Reading the interface of a Gag minibinder

Target, the Gag protein of Phytophthora palmivora (possibly a single domain of it): MDRGEFPHLTDSQFVSVRKMVGIFGGDALRSLAAATPAEQVERIEAFGTYERGLIAHVQGLQTPWLR

Starting design, an 84-residue minibinder: MSAIIEKLEAFFREAIEEYGADEVEKNLDKFVEKVIEDLKEEVKEELGDELSEEEIEEEMEEIKDAIKGIMKEFINFYRILFKN

The two are predicted to dock like this:
């Protein structure tokens, strides 16, 4: 995956794209690359919500191997 | 994110790819139980000298709601990412 495939994204947004592709595989790259810039940003924002939700679910636990 | 979280995400992705998001969501408790079984084995391998089987079972029950919540978050985002 090349940084230049997403010229309209900030560097921070591109980091989110790399994370999404790592988690969801090459199908995520194809879906994002086919989307409009506005749709890409929307999905990146939804990914941020997903990440914060993950953190919230684990933050109260006493099990260190989950953190 | 931890190695365990990465394994959970890989499991959720594979389950959705095999069964579809609708089926996984409808049978969420079943898939959560399978994740719990896998995690229990890893905890036994890593902490078996420090925790009794009863303590391990208690920890697995305590994290079950968190795992279910994480799986729901994953499915919700999966649907947004691959929407149409």
């Amino acid at each position: 995956m090349d940084r230049g495939e997403f010229p309209h994204l900030t560097d921070s947004q591109f980091v989110s794209v790399r994370k999404m592709v790592g988690i969801f595989g090459g199908d995520a790259l194809r879906s994002l690359a086919a989307a409009t810039p506005a749709e890409q940003v929307e999905r990146i924002e939804a990914f941020g919500t997903y990440e914060r939700g993950l953190i919230a679910h684990v933050q109260g636990l006493q099990t260190p191997w989950l953190r | 994110m931890s190695a365990i979280i990465e394994k959970l995400e890989a499991f959720f992705r594979e389950a959705i790819e095999e069964y579809g998001a609708d089926e996984v969501e409808k049978n969420l408790d079943k898939f959560v139980e399978k994740v719990i079984e896998d995690l229990k084995e890893e905890v036994k391998e890593e902490l078996g000298d420090e925790l009794s089987e009863e303590e391990i079972e208690e920890e697995m029950e305590e994290i079950k709601d968190a795992i279910k919540g994480i799986m729901k978050e994953f499915i919700n985002f999966y649907r947004i990412l691959f929407k149409n």

The site is largely helical. At one end, target Met20, Ile23, Phe24, Ala28, Ala46, Phe47 and Tyr50 form a mostly nonpolar surface, which continues past Leu54 and His57 to Leu61, Thr63, Trp65 and Leu66. The binder lays helix 4 along it, with further contacts from helices 1 and 3.

All structures and binding outcomes here are computed, and none has been tested by experiment. Each round mutates the working design, the best so far, and is compared with it.

1. In binder helix 4, Phe74 rests against target Phe24 and Tyr50, and Tyr78 against Phe24. What is your call on Phe74 to Ser with Tyr78 to Val: keep, cut, or indifferent? Result: Cut; predicted binding worsens sharply. Ser74 hydrogen-bonds to Tyr50 but leaves Phe24, which Val78 still touches. Removing both rings probably strips too much cover from this aromatic patch.

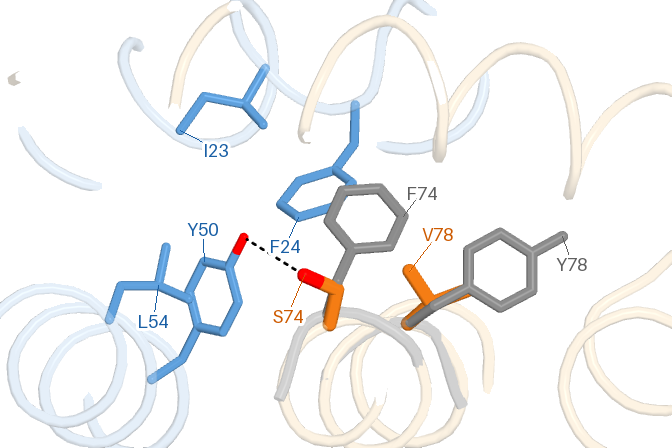
Phe74 to Ser and Tyr78 to Val near target Phe24 and Tyr50, with old side chains gray, new ones orange and target residues blue. These views use one predicted model apiece and draw its polar contacts as dashes; the text counts only contacts that most of the models share.

2. Binder Glu73 lies against target Tyr50, while binder Phe82 covers target Phe24, Asp27, Ala28 and Ser31. What do Glu73 to Gln and Phe82 to Ile do to predicted binding? Result: They leave it essentially unchanged and are set aside. Gln73 shifts to target Gly53 and Leu54 and hydrogen-bonds to His57; Ile82 retains only Asp27 and Ala28. Gains and losses may cancel.

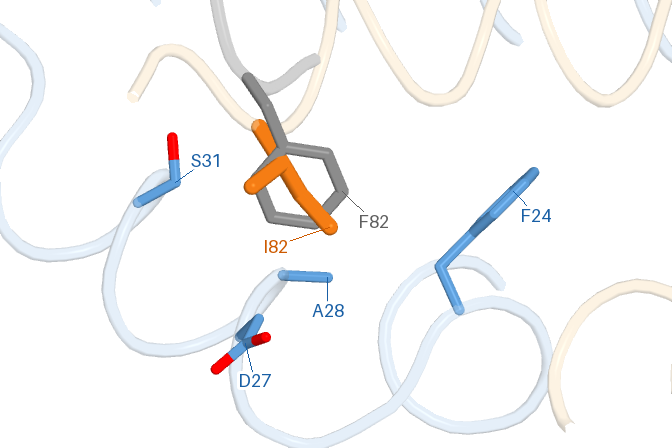
Phe82 to Ile beside target Phe24, Asp27, Ala28 and Ser31.

3. Glu9, in binder helix 1, touches target Ile23 and hydrogen-bonds to Tyr50; binder Tyr78 meets target Phe24. Is predicted binding preserved, improved, or reduced following Glu9 to Lys and Tyr78 to Ala? Result: Greatly reduced, so both are dropped. No reliable bound arrangement emerges, leaving no new contacts to read. Reversing the charge or removing the ring could each be responsible.

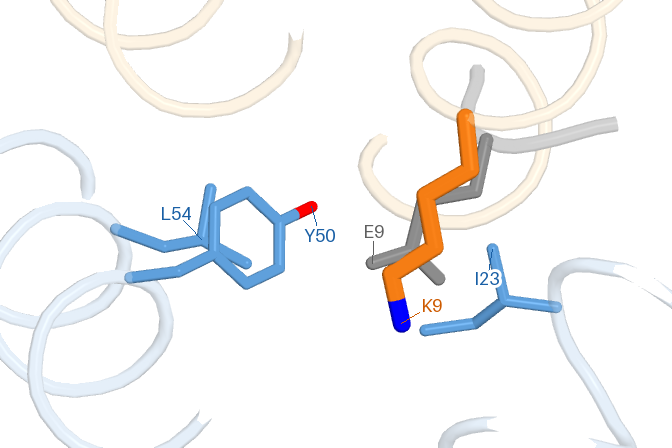
Glu9 to Lys with target Ile23, Tyr50 and Leu54.

4. Val43, in binder helix 3, touches target Trp65. Keep, cut, or indifferent on Val43 to Leu? Result: Indifferent; predicted binding is flat, and Val stays. Leu43 makes no consistent contact with the target, suggesting that this position contributes little.

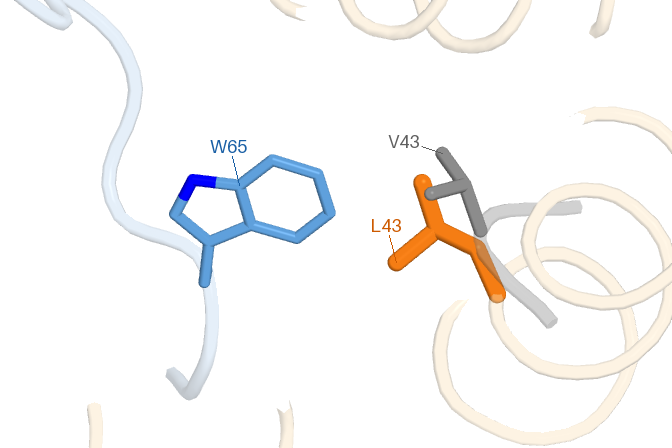
Val43 to Leu near target Trp65.

5. In binder helix 1, Ile4 touches target Leu66, while Arg13 leans on target Phe24 and hydrogen-bonds to the Ile23 backbone. How do Ile4 to Leu and Arg13 to Thr affect predicted binding? Result: They leave it about the same and are not adopted. Leu4 still meets Leu66, and Thr13 keeps the backbone bond while losing Phe24. Arginine's length and charge appear dispensable.

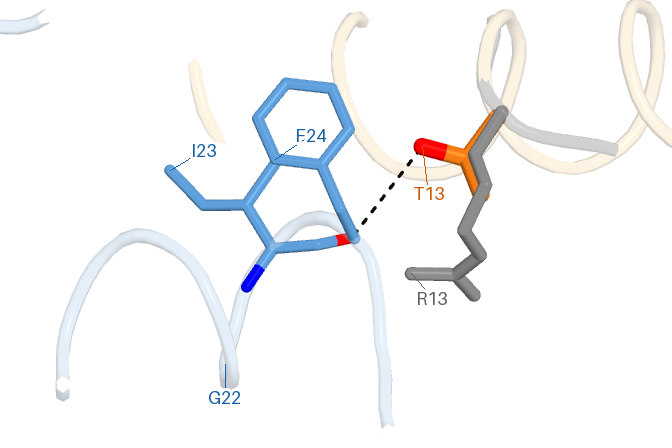
Arg13 to Thr beside target Gly22, Ile23 and Phe24.

6. Binder Glu73 sits against target Tyr50. Does Glu73 to Arg preserve, improve, or reduce predicted binding? Result: It is preserved, and Glu stays. Arg73 touches Tyr50 and extends to target Gly53 and Leu54. Tolerance of the opposite charge suggests that this position needs no particular electrostatic pairing.

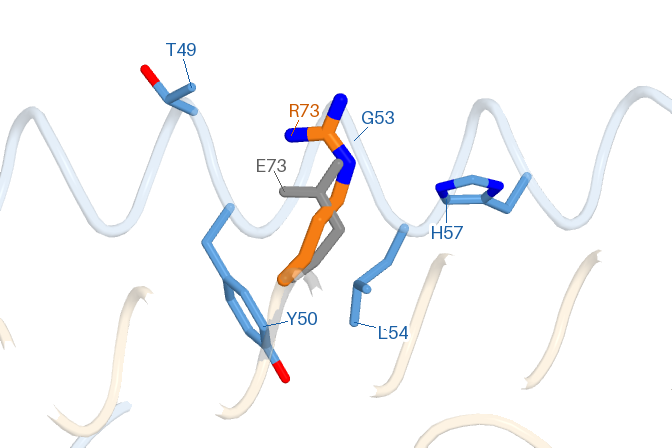
Glu73 to Arg with target Tyr50, Gly53, Leu54 and His57.

7. Binder Phe74 contacts the rings of target Phe24 and Tyr50. What is your call on Phe74 to Leu? Result: Cut; predicted binding worsens. Leu74 reaches the same partners, but probably fits them less well than a broad, flat ring does. This agrees with round 1, where the ring is also removed.

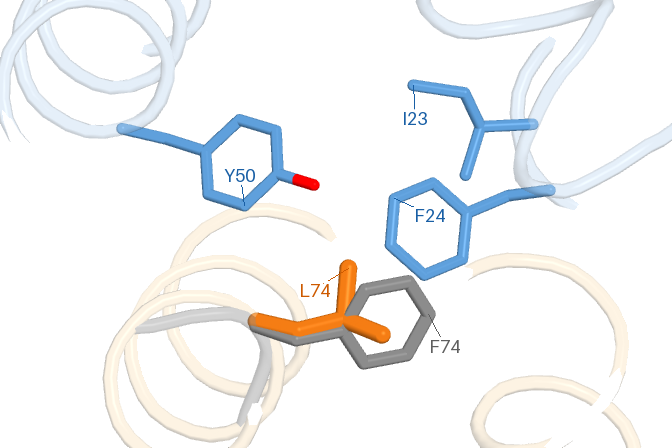
Phe74 to Leu near target Ile23, Phe24 and Tyr50.

8. Binder Ile4 touches target Leu66, and Glu59, in binder helix 4, touches target Thr63. What do Ile4 to Ala and Glu59 to Asp do to predicted binding? Result: They enhance it, and both enter the working design. The old contacts survive, and Asp59 adds a hydrogen bond to target Trp65. Binder Met1 and Ile5 gain target Leu54, and Ile5 also reaches Leu66. The shorter carboxylate may be better placed, or alanine may let helix 1 settle closer; their effects cannot be separated.

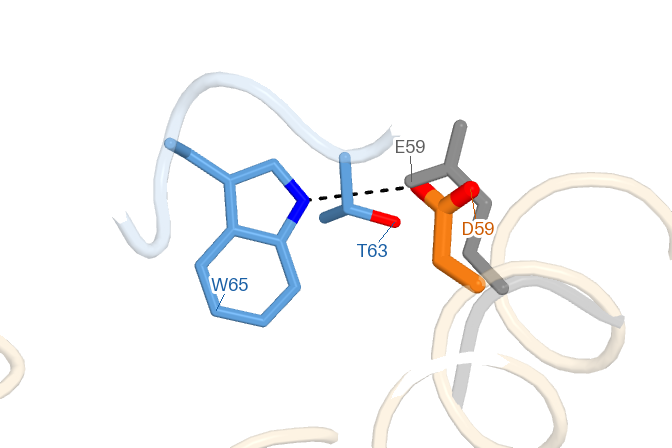
Glu59 to Asp beside target Thr63 and Trp65.

9. Lys83, near the end of binder helix 4, has no lasting target contact. Is predicted binding preserved, improved, or reduced following Lys83 to Ser? Result: Preserved, and Lys stays. Ser83 only grazes target Arg43, as befits a position at the rim of the interface.

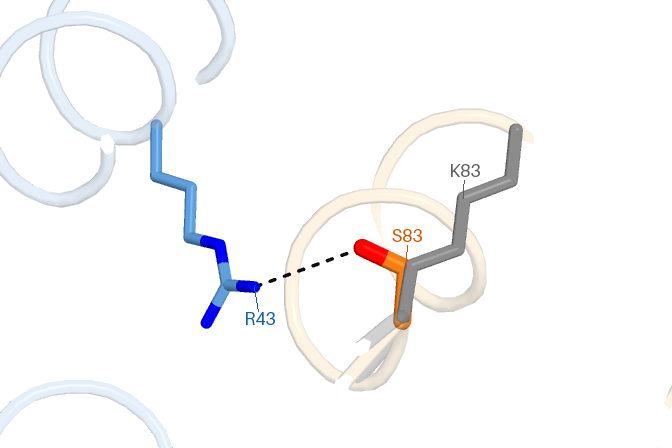
Lys83 to Ser near target Arg43.

10. In binder helix 4, Gly69 just brushes target His57, and Phe82 covers target Phe24, Asp27, Ala28 and Ser31. Keep, cut, or indifferent on Gly69 to Leu with Phe82 to Ile? Result: Cut; predicted binding worsens. Leu69 presses against His57, Ile82 again loses Phe24 and Ser31, and binder Glu62 loses a hydrogen bond to target Thr63. Ile82 is tolerated in round 2, which casts suspicion on Leu69, although Gln73 may be compensating in that earlier pair.

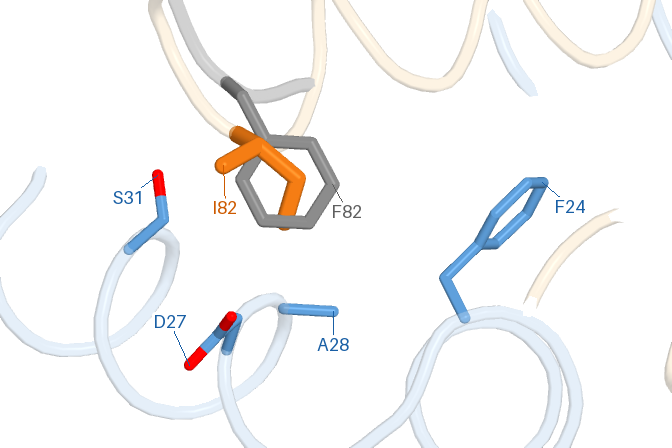
Phe82 to Ile with target Phe24, Asp27, Ala28 and Ser31.

11. Binder Glu9 touches target Ile23 and hydrogen-bonds to Tyr50, while binder Lys83 has no firm partner. How do Glu9 to Leu and Lys83 to Tyr affect predicted binding? Result: They impair it severely and are dropped. Leu9 only skims target Ile23, Tyr50 and Leu54, and Tyr83 hardly reaches target Arg43. Since position 83 seems peripheral, the likelier cause is leucine's inability to accept a hydrogen bond from Tyr50.

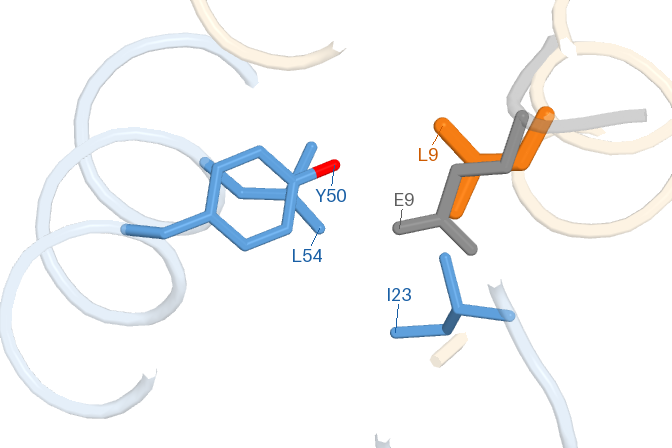
Glu9 to Leu near target Ile23, Tyr50 and Leu54.

12. Ile5, in binder helix 1, contacts target Leu54 and Leu66. Does Ile5 to Met preserve, improve, or reduce predicted binding? Result: It is preserved, and Ile stays. Met5 keeps Leu66 and gives up Leu54, so nonpolar character may matter more here than exact shape.

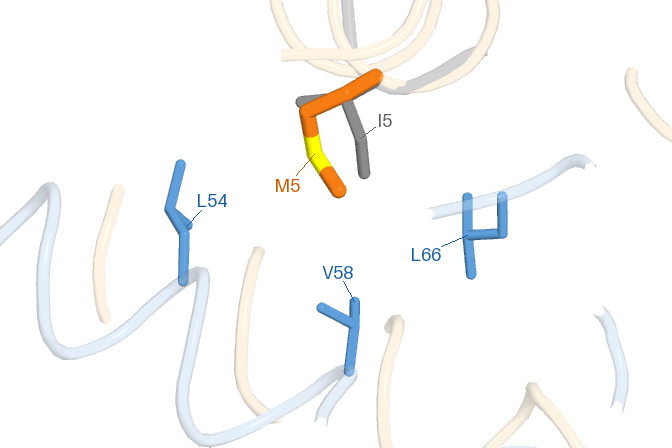
Ile5 to Met among target Leu54, Val58 and Leu66.

13. Met1, on the binder's opening loop, touches target Leu54 and Ile55. Phe77, in helix 4, nestles among target Met20, Phe24, Ala46, Phe47 and Tyr50. What is your call on Met1 to Tyr with Phe77 to Leu? Result: Cut; predicted binding worsens. Tyr1 only brushes target Leu66, Leu77 no longer reaches Met20, and binder Ser2 loses its hydrogen bond to the Leu66 backbone. An underfilled pocket is plausible, but either mutation may contribute.

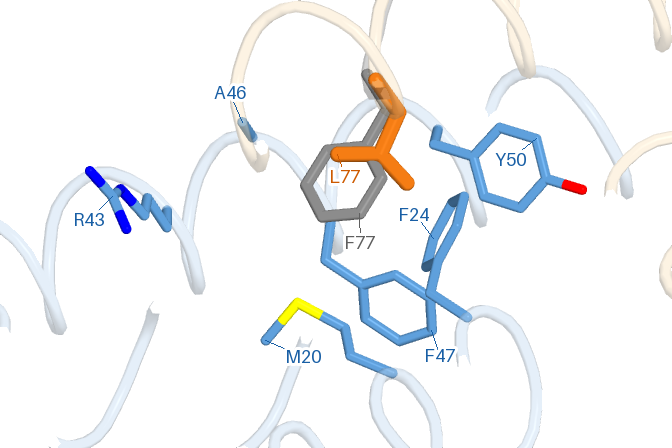
Phe77 to Leu among target Met20, Phe24, Ala46, Phe47 and Tyr50.

14. Binder Glu9 lies against target Ile23 and accepts a hydrogen bond from Tyr50. What does Glu9 to Arg do to predicted binding? Result: It impairs it severely and is dropped. Arg9 keeps Ile23 but loses the bond, and binder Glu73 also parts from Tyr50. This lone mutation shows that position 9 matters. Like Lys and Leu, Arg lacks a side-chain acceptor for the tyrosine hydroxyl, which may explain all three outcomes.

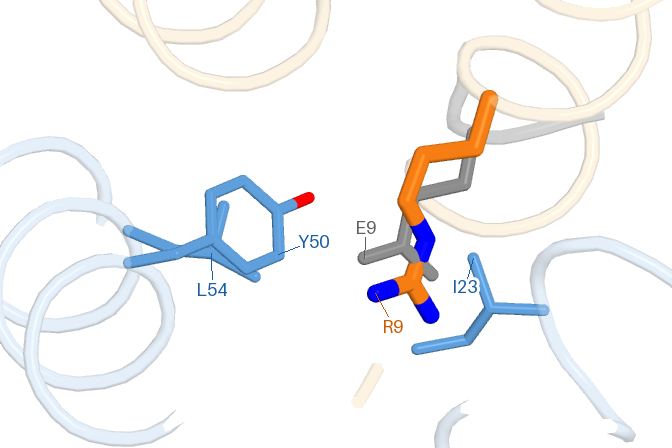
Glu9 to Arg with target Ile23, Tyr50 and Leu54.

15. Ile70, midway along binder helix 4, contacts target Leu54 and His57. Is predicted binding preserved, improved, or reduced following Ile70 to Met? Result: Improved, and Met70 joins the working design. It keeps both partners and adds target Val58. Nearby, binder Ile5 trades Leu54 and Leu66 for Val58, and binder Glu9 gains Leu54. The longer, unbranched side chain probably follows this nonpolar surface more closely.

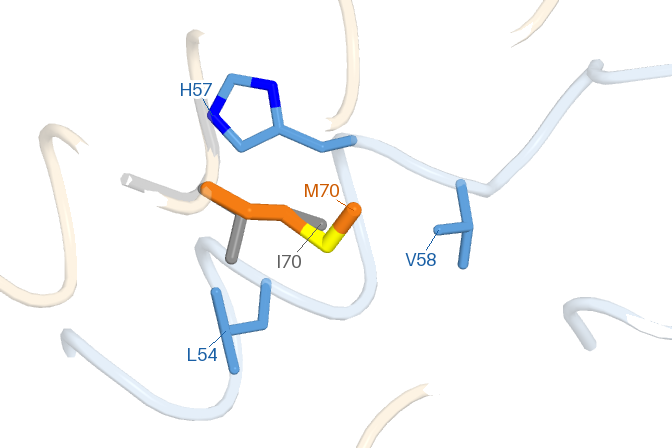
Ile70 to Met beside target Leu54, His57 and Val58.

16. In binder helix 4, Ala66 touches target His57, while Glu73 meets target Tyr50 and now hydrogen-bonds to His57. Keep, cut, or indifferent on Ala66 to Trp with Glu73 to His? Result: Cut; predicted binding worsens sharply. Trp66 spreads over target His57, Val58, Leu61 and Leu66, but binder Ala4 loses target Trp65 and Leu66. His73 keeps Tyr50 without the His57 bond. As position 73 tolerates other replacements, the likelier cause is the bulky indole crowding helix 1 away.

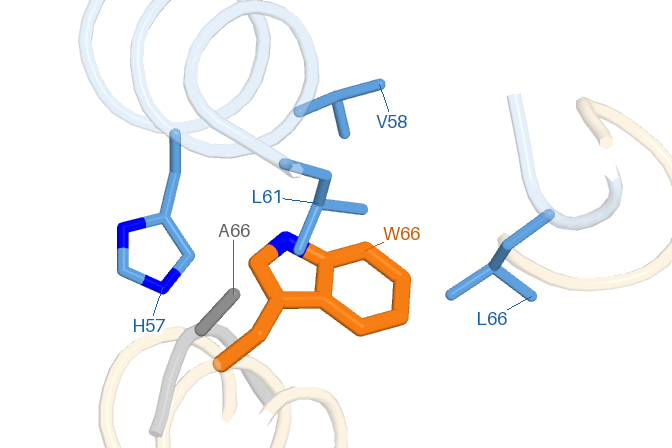
Ala66 to Trp near target His57, Val58, Leu61 and Leu66.

17. Ile63, in binder helix 4, contacts target Leu61, Thr63, Trp65 and Leu66; binder Glu73 engages target Tyr50 and His57. How do Ile63 to Val and Glu73 to Asp affect predicted binding? Result: They leave it about level and are set aside. Asp73 keeps both interactions, while Val63 loses Leu61 and Trp65. Binder Glu62 picks up Leu61 and a hydrogen bond to the Thr63 backbone, perhaps offsetting the loss.

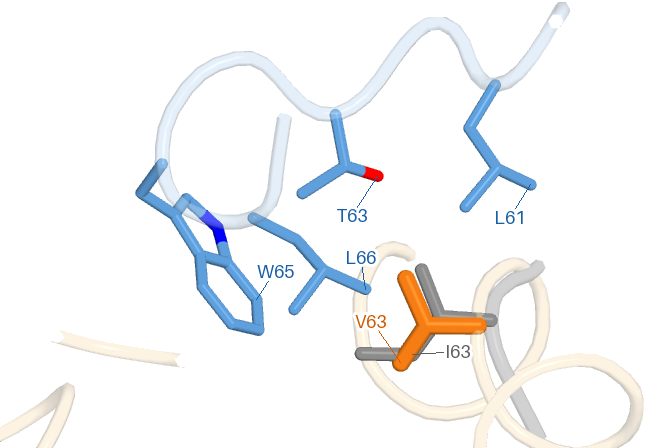
Ile63 to Val among target Leu61, Thr63, Trp65 and Leu66.

18. Binder Met1 touches target Leu54 and Ile55, and Leu47, in binder helix 3, touches target Trp65. Do Met1 to Ser and Leu47 to Phe preserve, improve, or reduce predicted binding? Result: It is preserved, and neither is adopted. Ser1 moves to target Arg67, and Phe47 stays against Trp65. Met1's contacts seem expendable, which points toward Leu77 as the cause in round 13 without proving it.

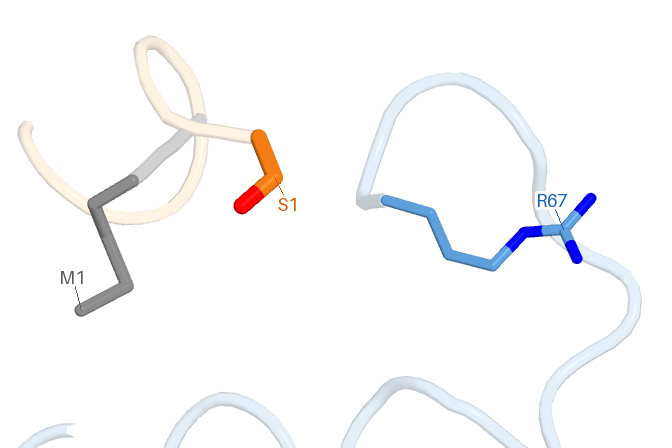
Met1 to Ser near target Arg67, with the old binder overlaid on the new pose.

The best design overall comes from round 15 and carries Ile4 to Ala, Glu59 to Asp and Ile70 to Met. Its interface is modelled with confidence, and its predicted binding is far better than that of the starting design.

Final design: MSAAIEKLEAFFREAIEEYGADEVEKNLDKFVEKVIEDLKEEVKEELGDELSEEEIEEDMEEIKDAIKGMMKEFINFYRILFKN

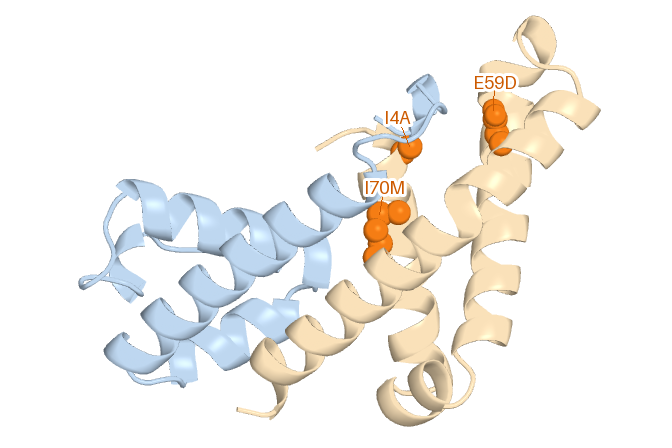
The whole final complex, target pale blue and binder pale orange, with side chains that differ from the start as orange spheres.

For this target, the predictions favor Glu at binder position 9, accepting a hydrogen bond from target Tyr50, and an aromatic ring at 74 against target Phe24 and Tyr50. Binder Phe77, Tyr78, Leu81 and Phe82 complete the nonpolar cover around Phe24, though none is tested alone. Farther along, the predictions favor flexible Met at 70, reaching target Val58, and the pairing of small Ala4 with Asp59 near target Trp65 and Leu66.

Binder positions 1, 5, 13, 43, 47, 63, 73 and 83 allow some variation. The predictions argue against positive or nonpolar residues at 9, smaller side chains at 74 and, less certainly, shrinking 77 or 78 or adding bulk at 66 or 69 opposite target His57.